# Designing a minibinder against a Chloroflexota flavin reductase

The target is a flavin reductase from Chloroflexota.

Target sequence: MSNIPYSTGCFPLHLALLSCGENFHPLGYWTVIGKEPFRFLVSVGLGNYTLKLLRQHNEAALHFFPWNAREWVVRSGYISGRDVSKASRFNLNLVAAEKLQATKLVDGFENAYECVVLSEVKSISVDHAQFALEVVAAHENVPAEKCDPILFFTQKNFINLRGEQWTFKR

Starting binder sequence: MSKAAKNIIKQYEKTVEEAKKEGKTNPEVVQAAQEVLNDLIQKYVDAGEVDDEEADKVEEAYREMLYKLQE

Predicted complex (target, then binder):
Amino acid sequence: MSNIPYSTGCFPLHLALLSCGENFHPLGYWTVIGKEPFRFLVSVGLGNYTLKLLRQHNEAALHFFPWNAREWVVRSGYISGRDVSKASRFNLNLVAAEKLQATKLVDGFENAYECVVLSEVKSISVDHAQFALEVVAAHENVPAEKCDPILFFTQKNFINLRGEQWTFKR
Amino acid sequence: MSKAAKNIIKQYEKTVEEAKKEGKTNPEVVQAAQEVLNDLIQKYVDAGEVDDEEADKVEEAYREMLYKLQE
Repeated sequence: MSNIPYSTGCFPLHLALLSCGENFHPLGYWTVIGKEPFRFLVSVGLGNYTLKLLRQHNEAALHFFPWNAREWVVRSGYISGRDVSKASRFNLNLVAAEKLQATKLVDGFENAYECVVLSEVKSISVDHAQFALEVVAAHENVPAEKCDPILFFTQKNFINLRGEQWTFKR
Repeated sequence: MSKAAKNIIKQYEKTVEEAKKEGKTNPEVVQAAQEVLNDLIQKYVDAGEVDDEEADKVEEAYREMLYKLQE
């Protein structure tokens, strides 16, 4: 039985930013998997430097940024944090986490959730690794109905709730 | 396709071959190849040797390779 080709008919996706240590990258493949306790599942590409940091630190922070941050949020996924400080590259402030030991928050978010890794879940994916995360602190600066999310759909295309569209170019 | 773009493809294909010969699992093969792809694309784009359109074509070729690995 051949695989059905990947397509984006299931988009748009609410774009998050995942940080671990001082590194961060945009993340489209995430979801809530429990309310009590509050838990996420995240899916990270196997070639992403964040994967090594997740396995090393067993913690992460999931952030949600407003539309006007889209350029640096998306661009951060096209730069590896292995050899560069993304915070310096994008002139961003890293702020101390409340509960996490090694992981910083990236200032400017509407909402952010500090998490510990419960497990790297068994994956049937050949190109991503999956992590179950439990929220240990929440930073909610903007009520959900007032958020200005970055919505990712197909290729390098993004839209906001007002219907404004933007195409990322490296 | 430029020389730089073709070189990226050669390098991740070589990485796949070497990882398979070492007996690595499919996820280990993919992880190694994806790391090479990501690193080289960033390097050549930063150097101005690969533009955005070529980088996209290299990524598309890589996804085709992954599709074939899942046979």

Every structure and binding effect described here is computed, and none has been measured.

## Helices 2 and 3 across the interface

Step 1 applies Val30Ala + Glu35Lys + Asn38Leu + Asp56Gly to the starting binder, our running best. Val30 rests against the target's Leu46 and Val126, Glu35 meets its Gly47 and Lys52, Asn38 hydrogen-bonds to its Gly47 backbone, and Asp56 pairs with its Lys156 and Arg170. Predicted affinity decreases, and the variant cannot be placed reliably. Removing acids that face basic residues is a plausible cause, though no single edit can be blamed.

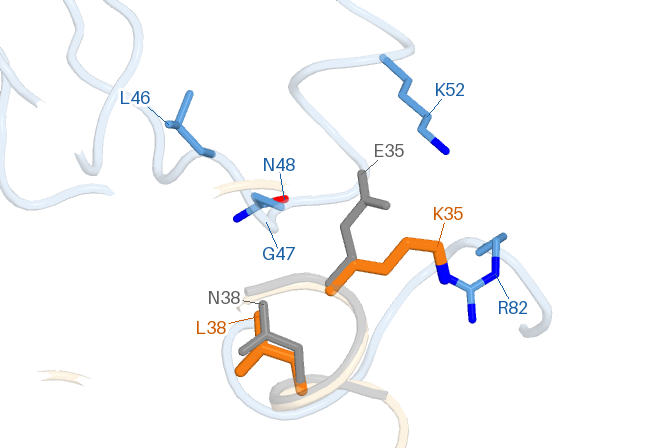
Glu35Lys + Asn38Leu, laid onto the earlier pose near Gly47, Lys52 and Arg82, with old side chains gray, new ones orange and target residues blue. Throughout, dashed lines are the polar contacts of just the one model drawn; the text counts only contacts that most of the models share.

Step 2 is Ala55Leu, at a helix 3 alanine that lies against the target's Arg170. Computed binding goes down sharply. The pose becomes uncertain, and I suspect there is too little room beside the arginine for a leucine.

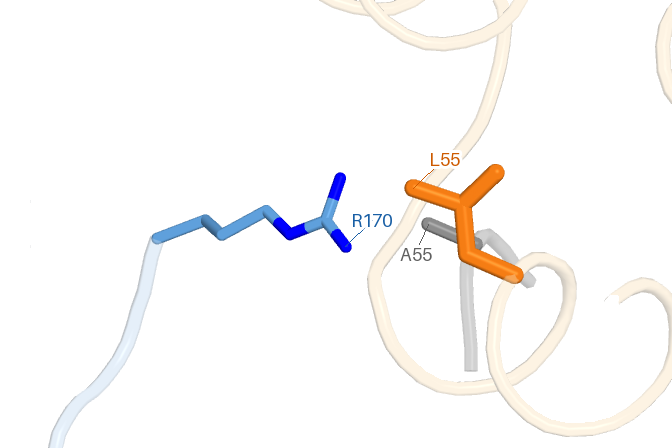
Ala55Leu beside the target's Arg170.

Step 3 combines Asn38Leu + Ile41Lys + Asp52Glu + Tyr67His. Asn38 bonds to the target's Gly47, Ile41 grazes its Arg170, and Tyr67 touches its Asn3. The binder's Asp52 forms salt bridges with Lys156 and Arg170, leans on Lys169 and Arg170, and also hydrogen-bonds to that arginine. The variant scores far below the running best, with no dependable pose. A longer acid may fit this site poorly, or the new lysine may repel Arg170.

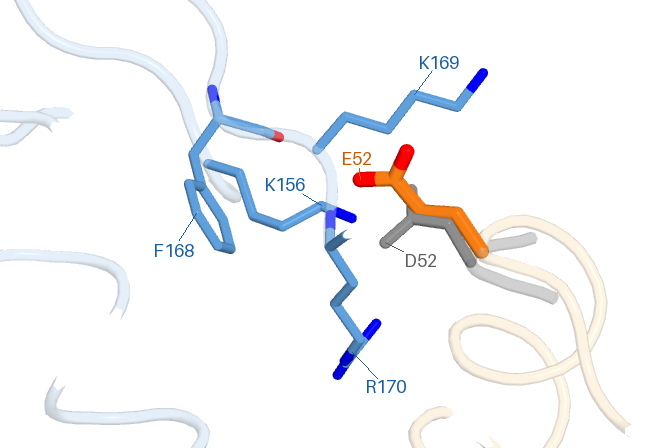
Asp52Glu, laid onto the earlier pose among the target's Lys156, Lys169 and Arg170.

In step 4, the edits are Pro27Leu + Asn38His + Asp52Phe + Leu66Asn. Pro27 and Leu66 only brush the target's Leu46 and Asp127, respectively, while Asn38 and Asp52 hold the polar contacts just described. Predicted affinity decreases steeply, and the placement is unreliable. Phenylalanine cannot replace the aspartate's salt bridges, which makes it my main suspect in the group.

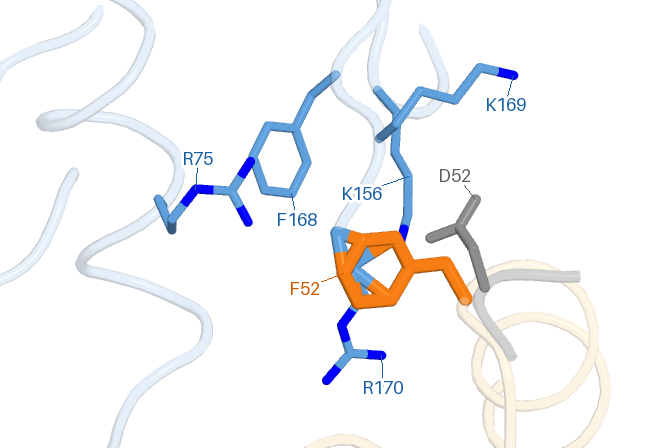
Asp52Phe near the target's Lys156, Lys169 and Arg170.

## Helix 2 at the Leu46–Gly47 loop

Step 5, Gln34Gly, removes a side chain that lies against the target's Gly47. Computed binding is essentially unchanged, and the starting design stays the running best. Glycine keeps only a faint contact there, while the binder's Gln31 gains a hydrogen bond to the target's Arg55 and its Asp46 gains a salt bridge to Arg89. Either the glutamine contributes little or these gains offset its loss.

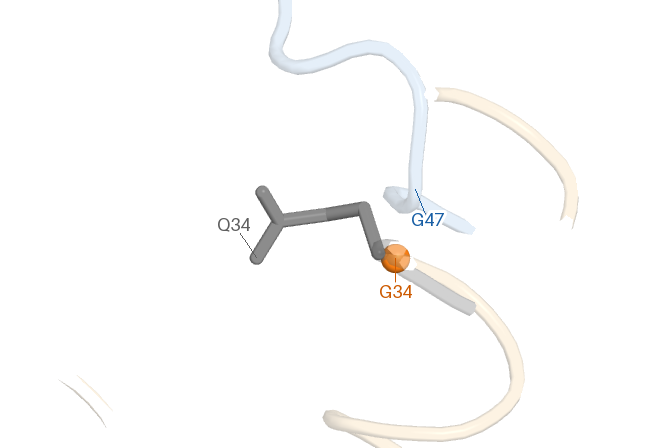
Gln34Gly next to the target's Gly47.

Step 6 makes Gln31Glu, where the glutamine sits against the target's Leu46. This design scores below the running best. The glutamate keeps that contact and pairs with the target's Arg55, and the binder's Glu35 picks up Arg82. However, Glu35 and Asn38 lose their hold on Gly47, and the binder's Asp52 slips off Lys169. The new salt bridges seem to come at the cost of a close fit.

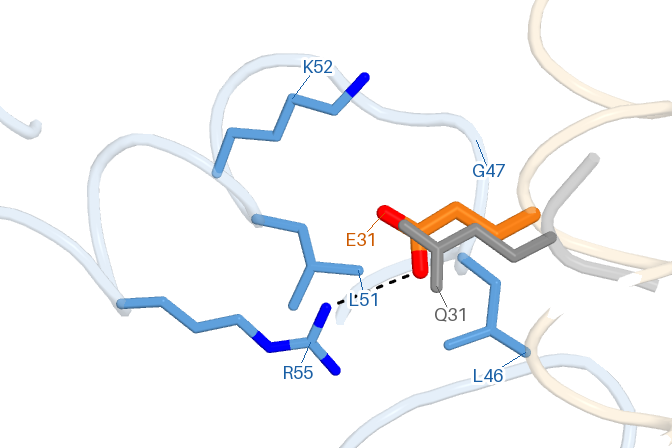
Gln31Glu with the target's Leu46, Gly47 and Arg55.

## The basic patch and the interface edges

Step 7 is Asp56Asn, at the binder aspartate that bridges the target's Lys156 and Arg170. Predicted affinity decreases, and no convincing pose emerges. Asparagine has nearly the same shape without the charge, so the charge is probably what matters.

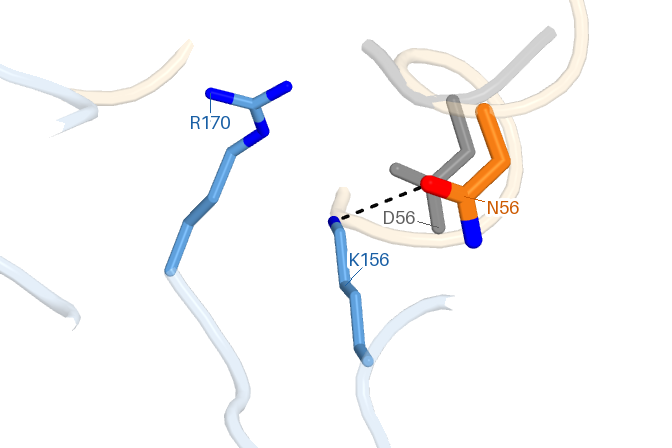
Asp56Asn facing the target's Lys156 and Arg170.

Step 8, Pro27Trp, changes a proline near the start of helix 2 that just reaches the target's Leu46. Computed binding goes down. The model cannot settle on a pose, perhaps because the broad, rigid ring is hard to accommodate here.

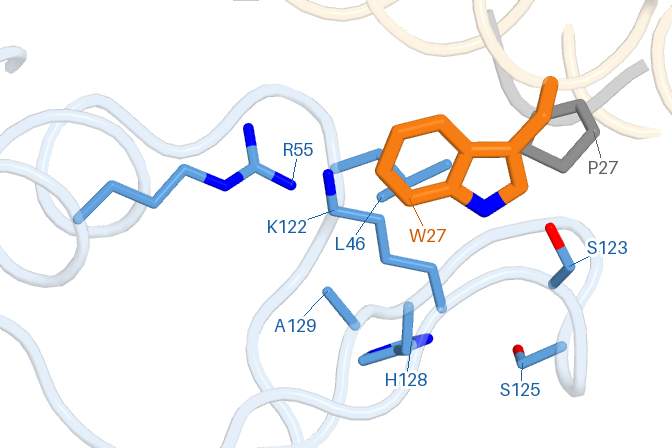
Pro27Trp near the target's Leu46, Ser125 and His128.

Step 9 tries Tyr67Asp, late in helix 3, where the tyrosine leans on the target's Asn3. The result scores below the running best, and its position on the target is doubtful. A short, charged side chain presumably cannot supply the surface that the ring offers.

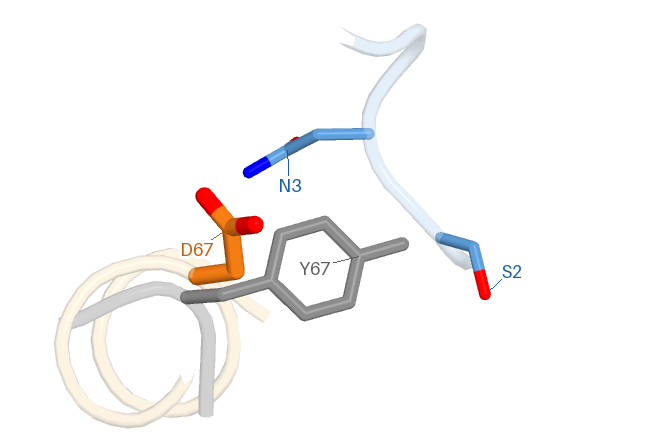
Tyr67Asp beside the target's Ser2 and Asn3.

Step 10 brings together Val30Ala + Glu35Asn + Asp52Ser + Asp56Glu. Val30 contacts the target's Leu46 and Val126, Glu35 its Gly47 and Lys52, and both aspartates its Lys156 and Arg170. There is a large decrease in predicted affinity, with no trustworthy pose. The edits trim hydrophobic surface and remove acids together, so their effects cannot be separated.

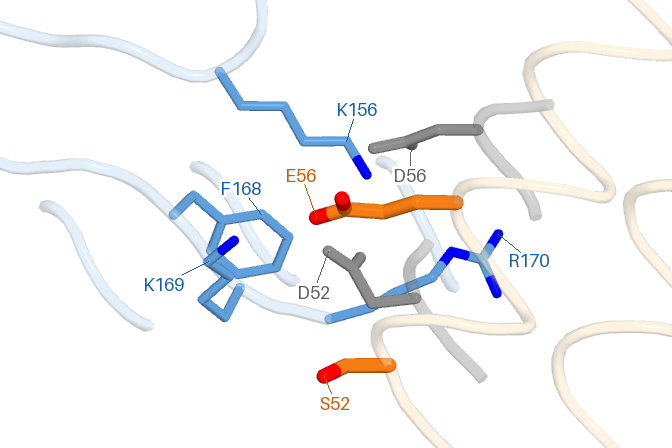
Asp52Ser + Asp56Glu by the target's Lys156, Lys169 and Arg170.

## Around Val126 and Arg170

Step 11 is Asn26Leu, at a helix 2 asparagine with no lasting target contact. Computed binding goes up, and this variant becomes the running best. Leu26 now rests on the target's Val126, which the binder's Val30 and Gln70 also contact in the starting design. The gain likely comes from covering more of this hydrophobic side chain.

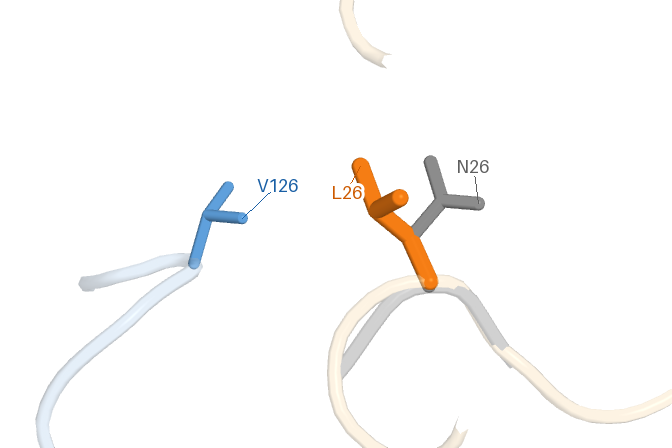
Asn26Leu beside the target's Val126.

Step 12 makes Asp52Ile, at the binder residue engaging the target's Lys156, Lys169 and Arg170. The variant scores far below the running best and has no reliable placement. This lone edit shows the aspartate's importance, probably because a hydrocarbon side chain leaves the basic patch without a partner. Glutamate, phenylalanine and serine also accompany large losses here, although only in combinations.

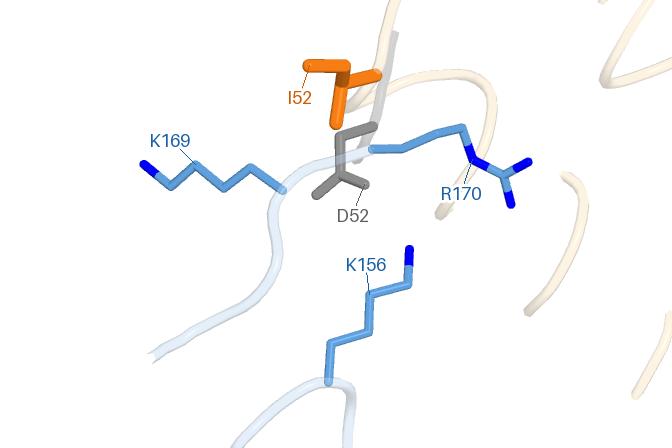
Asp52Ile among the target's Lys156, Lys169 and Arg170.

Step 13 is Pro27Arg. In the running best, the proline makes only glancing contact with the target's Leu46, Ser125 and Val126. Predicted affinity increases, and the edit is carried forward with Leu26. Arg27 lies along Leu46 and Val126 and hydrogen-bonds to the backbones of Ser125 and His128, while the binder's Val30 loses touch with Leu46. Set against tryptophan, this suggests the site rewards a flexible chain ending in hydrogen-bond donors, and that bulk alone is not enough.

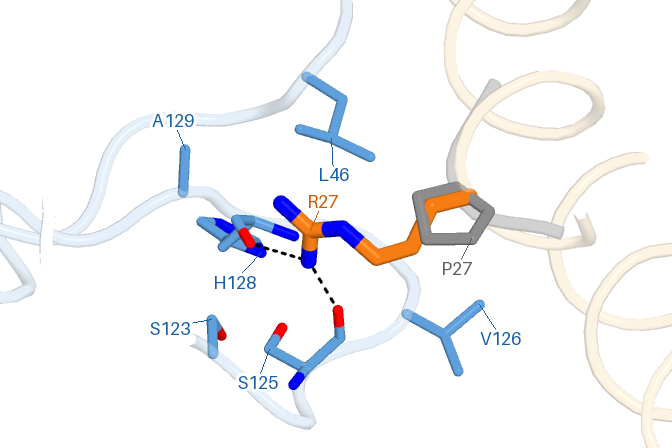
Pro27Arg with the target's Leu46, Ser125, Val126 and His128.

## The Gly47 loop and the helix 3 face

In step 14, Glu35Asp shortens a binder side chain that lies against the target's Gly47. Computed binding goes down a long way. Aspartate only skims Leu46 and Gly47, and although the binder's Gln31 gains a hydrogen bond to the Leu46 backbone, its Tyr67 loses one to Asn3. With the charge preserved, the likelier cause is lost nonpolar contact with the loop, though these modest changes hardly explain so large a drop.

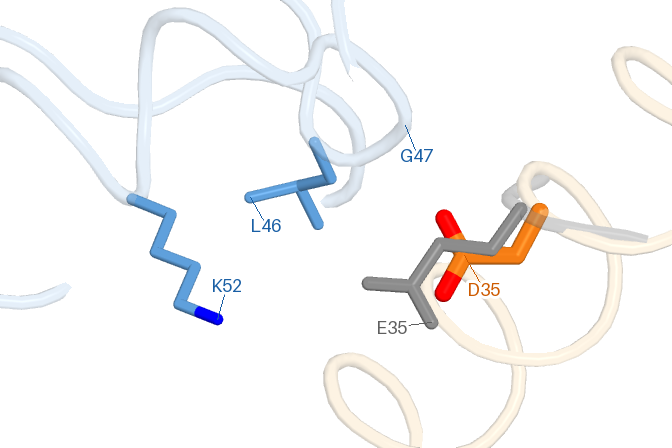
Glu35Asp near the target's Leu46, Gly47 and Lys52.

Step 15 joins Arg27Val + Gln31Ile + Glu59Gln + Tyr67Leu. Arg27 holds the target backbone at Ser125 and His128, Gln31 touches Leu46, Glu59 pairs with Arg170, and Tyr67 lies against and hydrogen-bonds to Asn3. Predicted affinity decreases greatly, and the pose is uncertain. None of the new side chains can make the same salt bridge, and valine and leucine cannot make the hydrogen bonds, so the cost may well be shared.

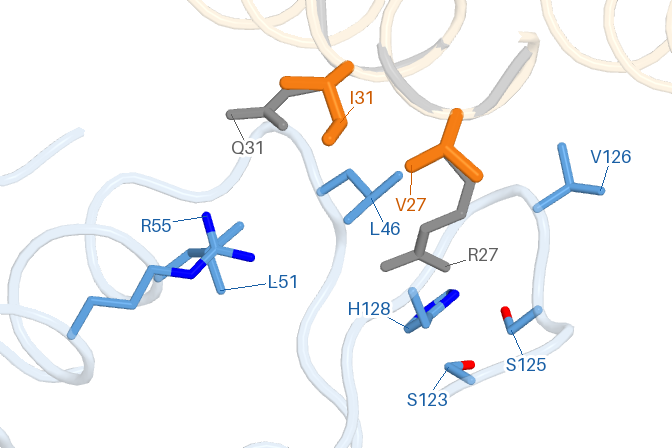
Arg27Val + Gln31Ile, laid onto the earlier pose near the target's Leu46, Ser125, Val126 and His128.

Step 16 tests Ala55Glu, at the binder alanine touching the target's Arg170. It scores far below the running best. Glu55 does form a salt bridge with Arg170, but the binder's Asp52 and Asp56 lose theirs to that arginine, and Asp52 also leaves Lys169. Since leucine fares badly too, I infer that a larger side chain here, charged or not, disturbs how Arg170 sits among the acids.

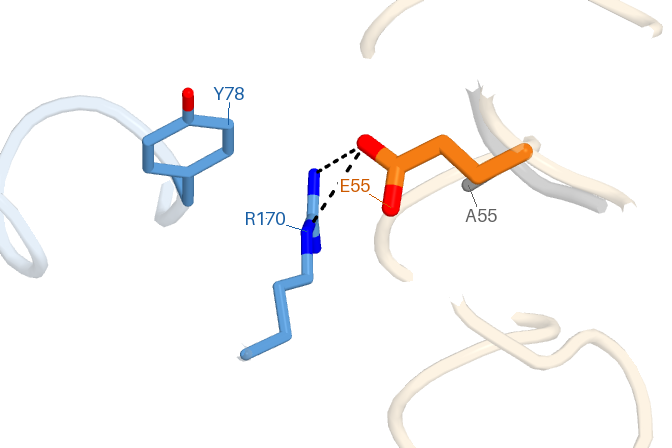
Ala55Glu with the target's Tyr78 and Arg170.

Step 17 combines Asn7Glu + Gln34Met + Glu35Ile + Asp46Glu. Asn7, in helix 1, has no steady target contact. Gln34 and Glu35 lie against the target's Gly47, with Gln34 also bonding to its backbone, and the binder's Asp46 just reaches Arg89. Computed binding goes up, making this the running best.

Met34 contacts the target's Leu46 and Asp127, Ile35 keeps the Gly47 contact, and Glu46 forms a salt bridge with Arg89, while Glu7 makes no lasting contact. The binder's Gln31 gains a hydrogen bond to the Leu46 backbone, and its Tyr67 loses the one to Asn3. More nonpolar cover for the loop and a longer reach to Arg89 are both plausible contributors, but neither is isolated. Position 35 evidently can do without a charge in this setting.

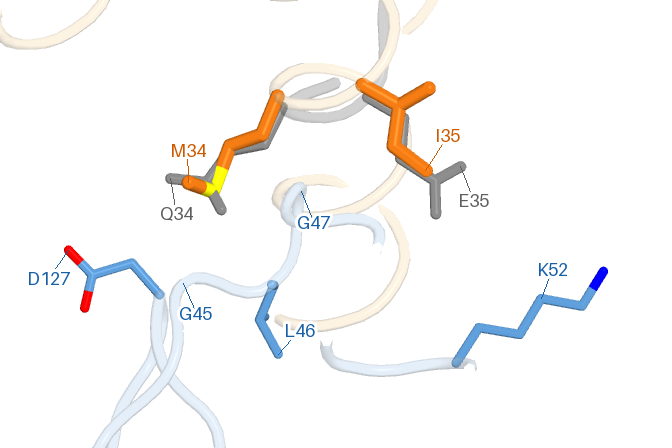
Gln34Met + Glu35Ile by the target's Leu46, Gly47 and Asp127.

## What this target wants from a binder

The best design overall comes from step 17 and carries Asn7Glu + Asn26Leu + Pro27Arg + Gln34Met + Glu35Ile + Asp46Glu. It scores far above the starting design, and its interface is predicted with confidence.

Final binder sequence: MSKAAKEIIKQYEKTVEEAKKEGKTLREVVQAAMIVLNDLIQKYVEAGEVDDEEADKVEEAYREMLYKLQE

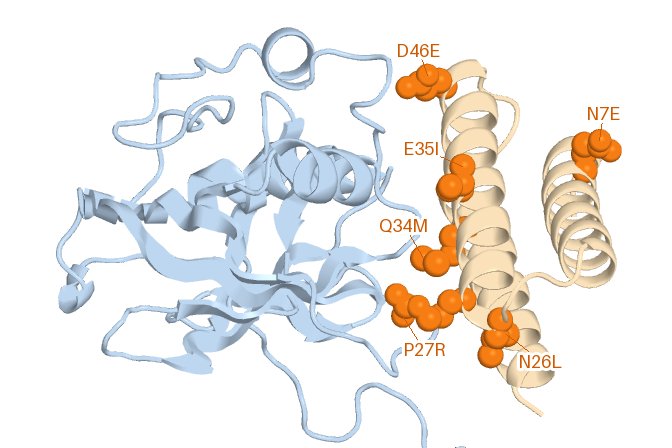
The whole final complex, with the target pale blue, the binder pale orange and side chains that differ from the start as orange spheres.

At the target's Lys156 and Arg170, the predictions favor a cluster of acids on helix 3. The binder's Asp52 and Asp56 have direct support from single edits, Glu59 joins them at Arg170, and position 55 does best as a small alanine.

Around the target's Leu46, Gly47 and Val126, they favor nonpolar cover together with hydrogen bonds to the target backbone. The binder's Leu26 and Arg27 each raise predicted affinity on their own, while Met34 and Ile35 are supported only as part of a group. Gln31 and Tyr67 are worth keeping. The binder's Asp39, Gln42 and Glu46 meet the target's Arg82, Ser80 and Arg89 in the final model, though none is tested alone.

The predictions argue against removing the charge at binder positions 52 or 56, enlarging 55, or using tryptophan at 27 or aspartate at 35 or 67. They also warn against adding a salt bridge that displaces existing contacts, as glutamate does at positions 31 and 55.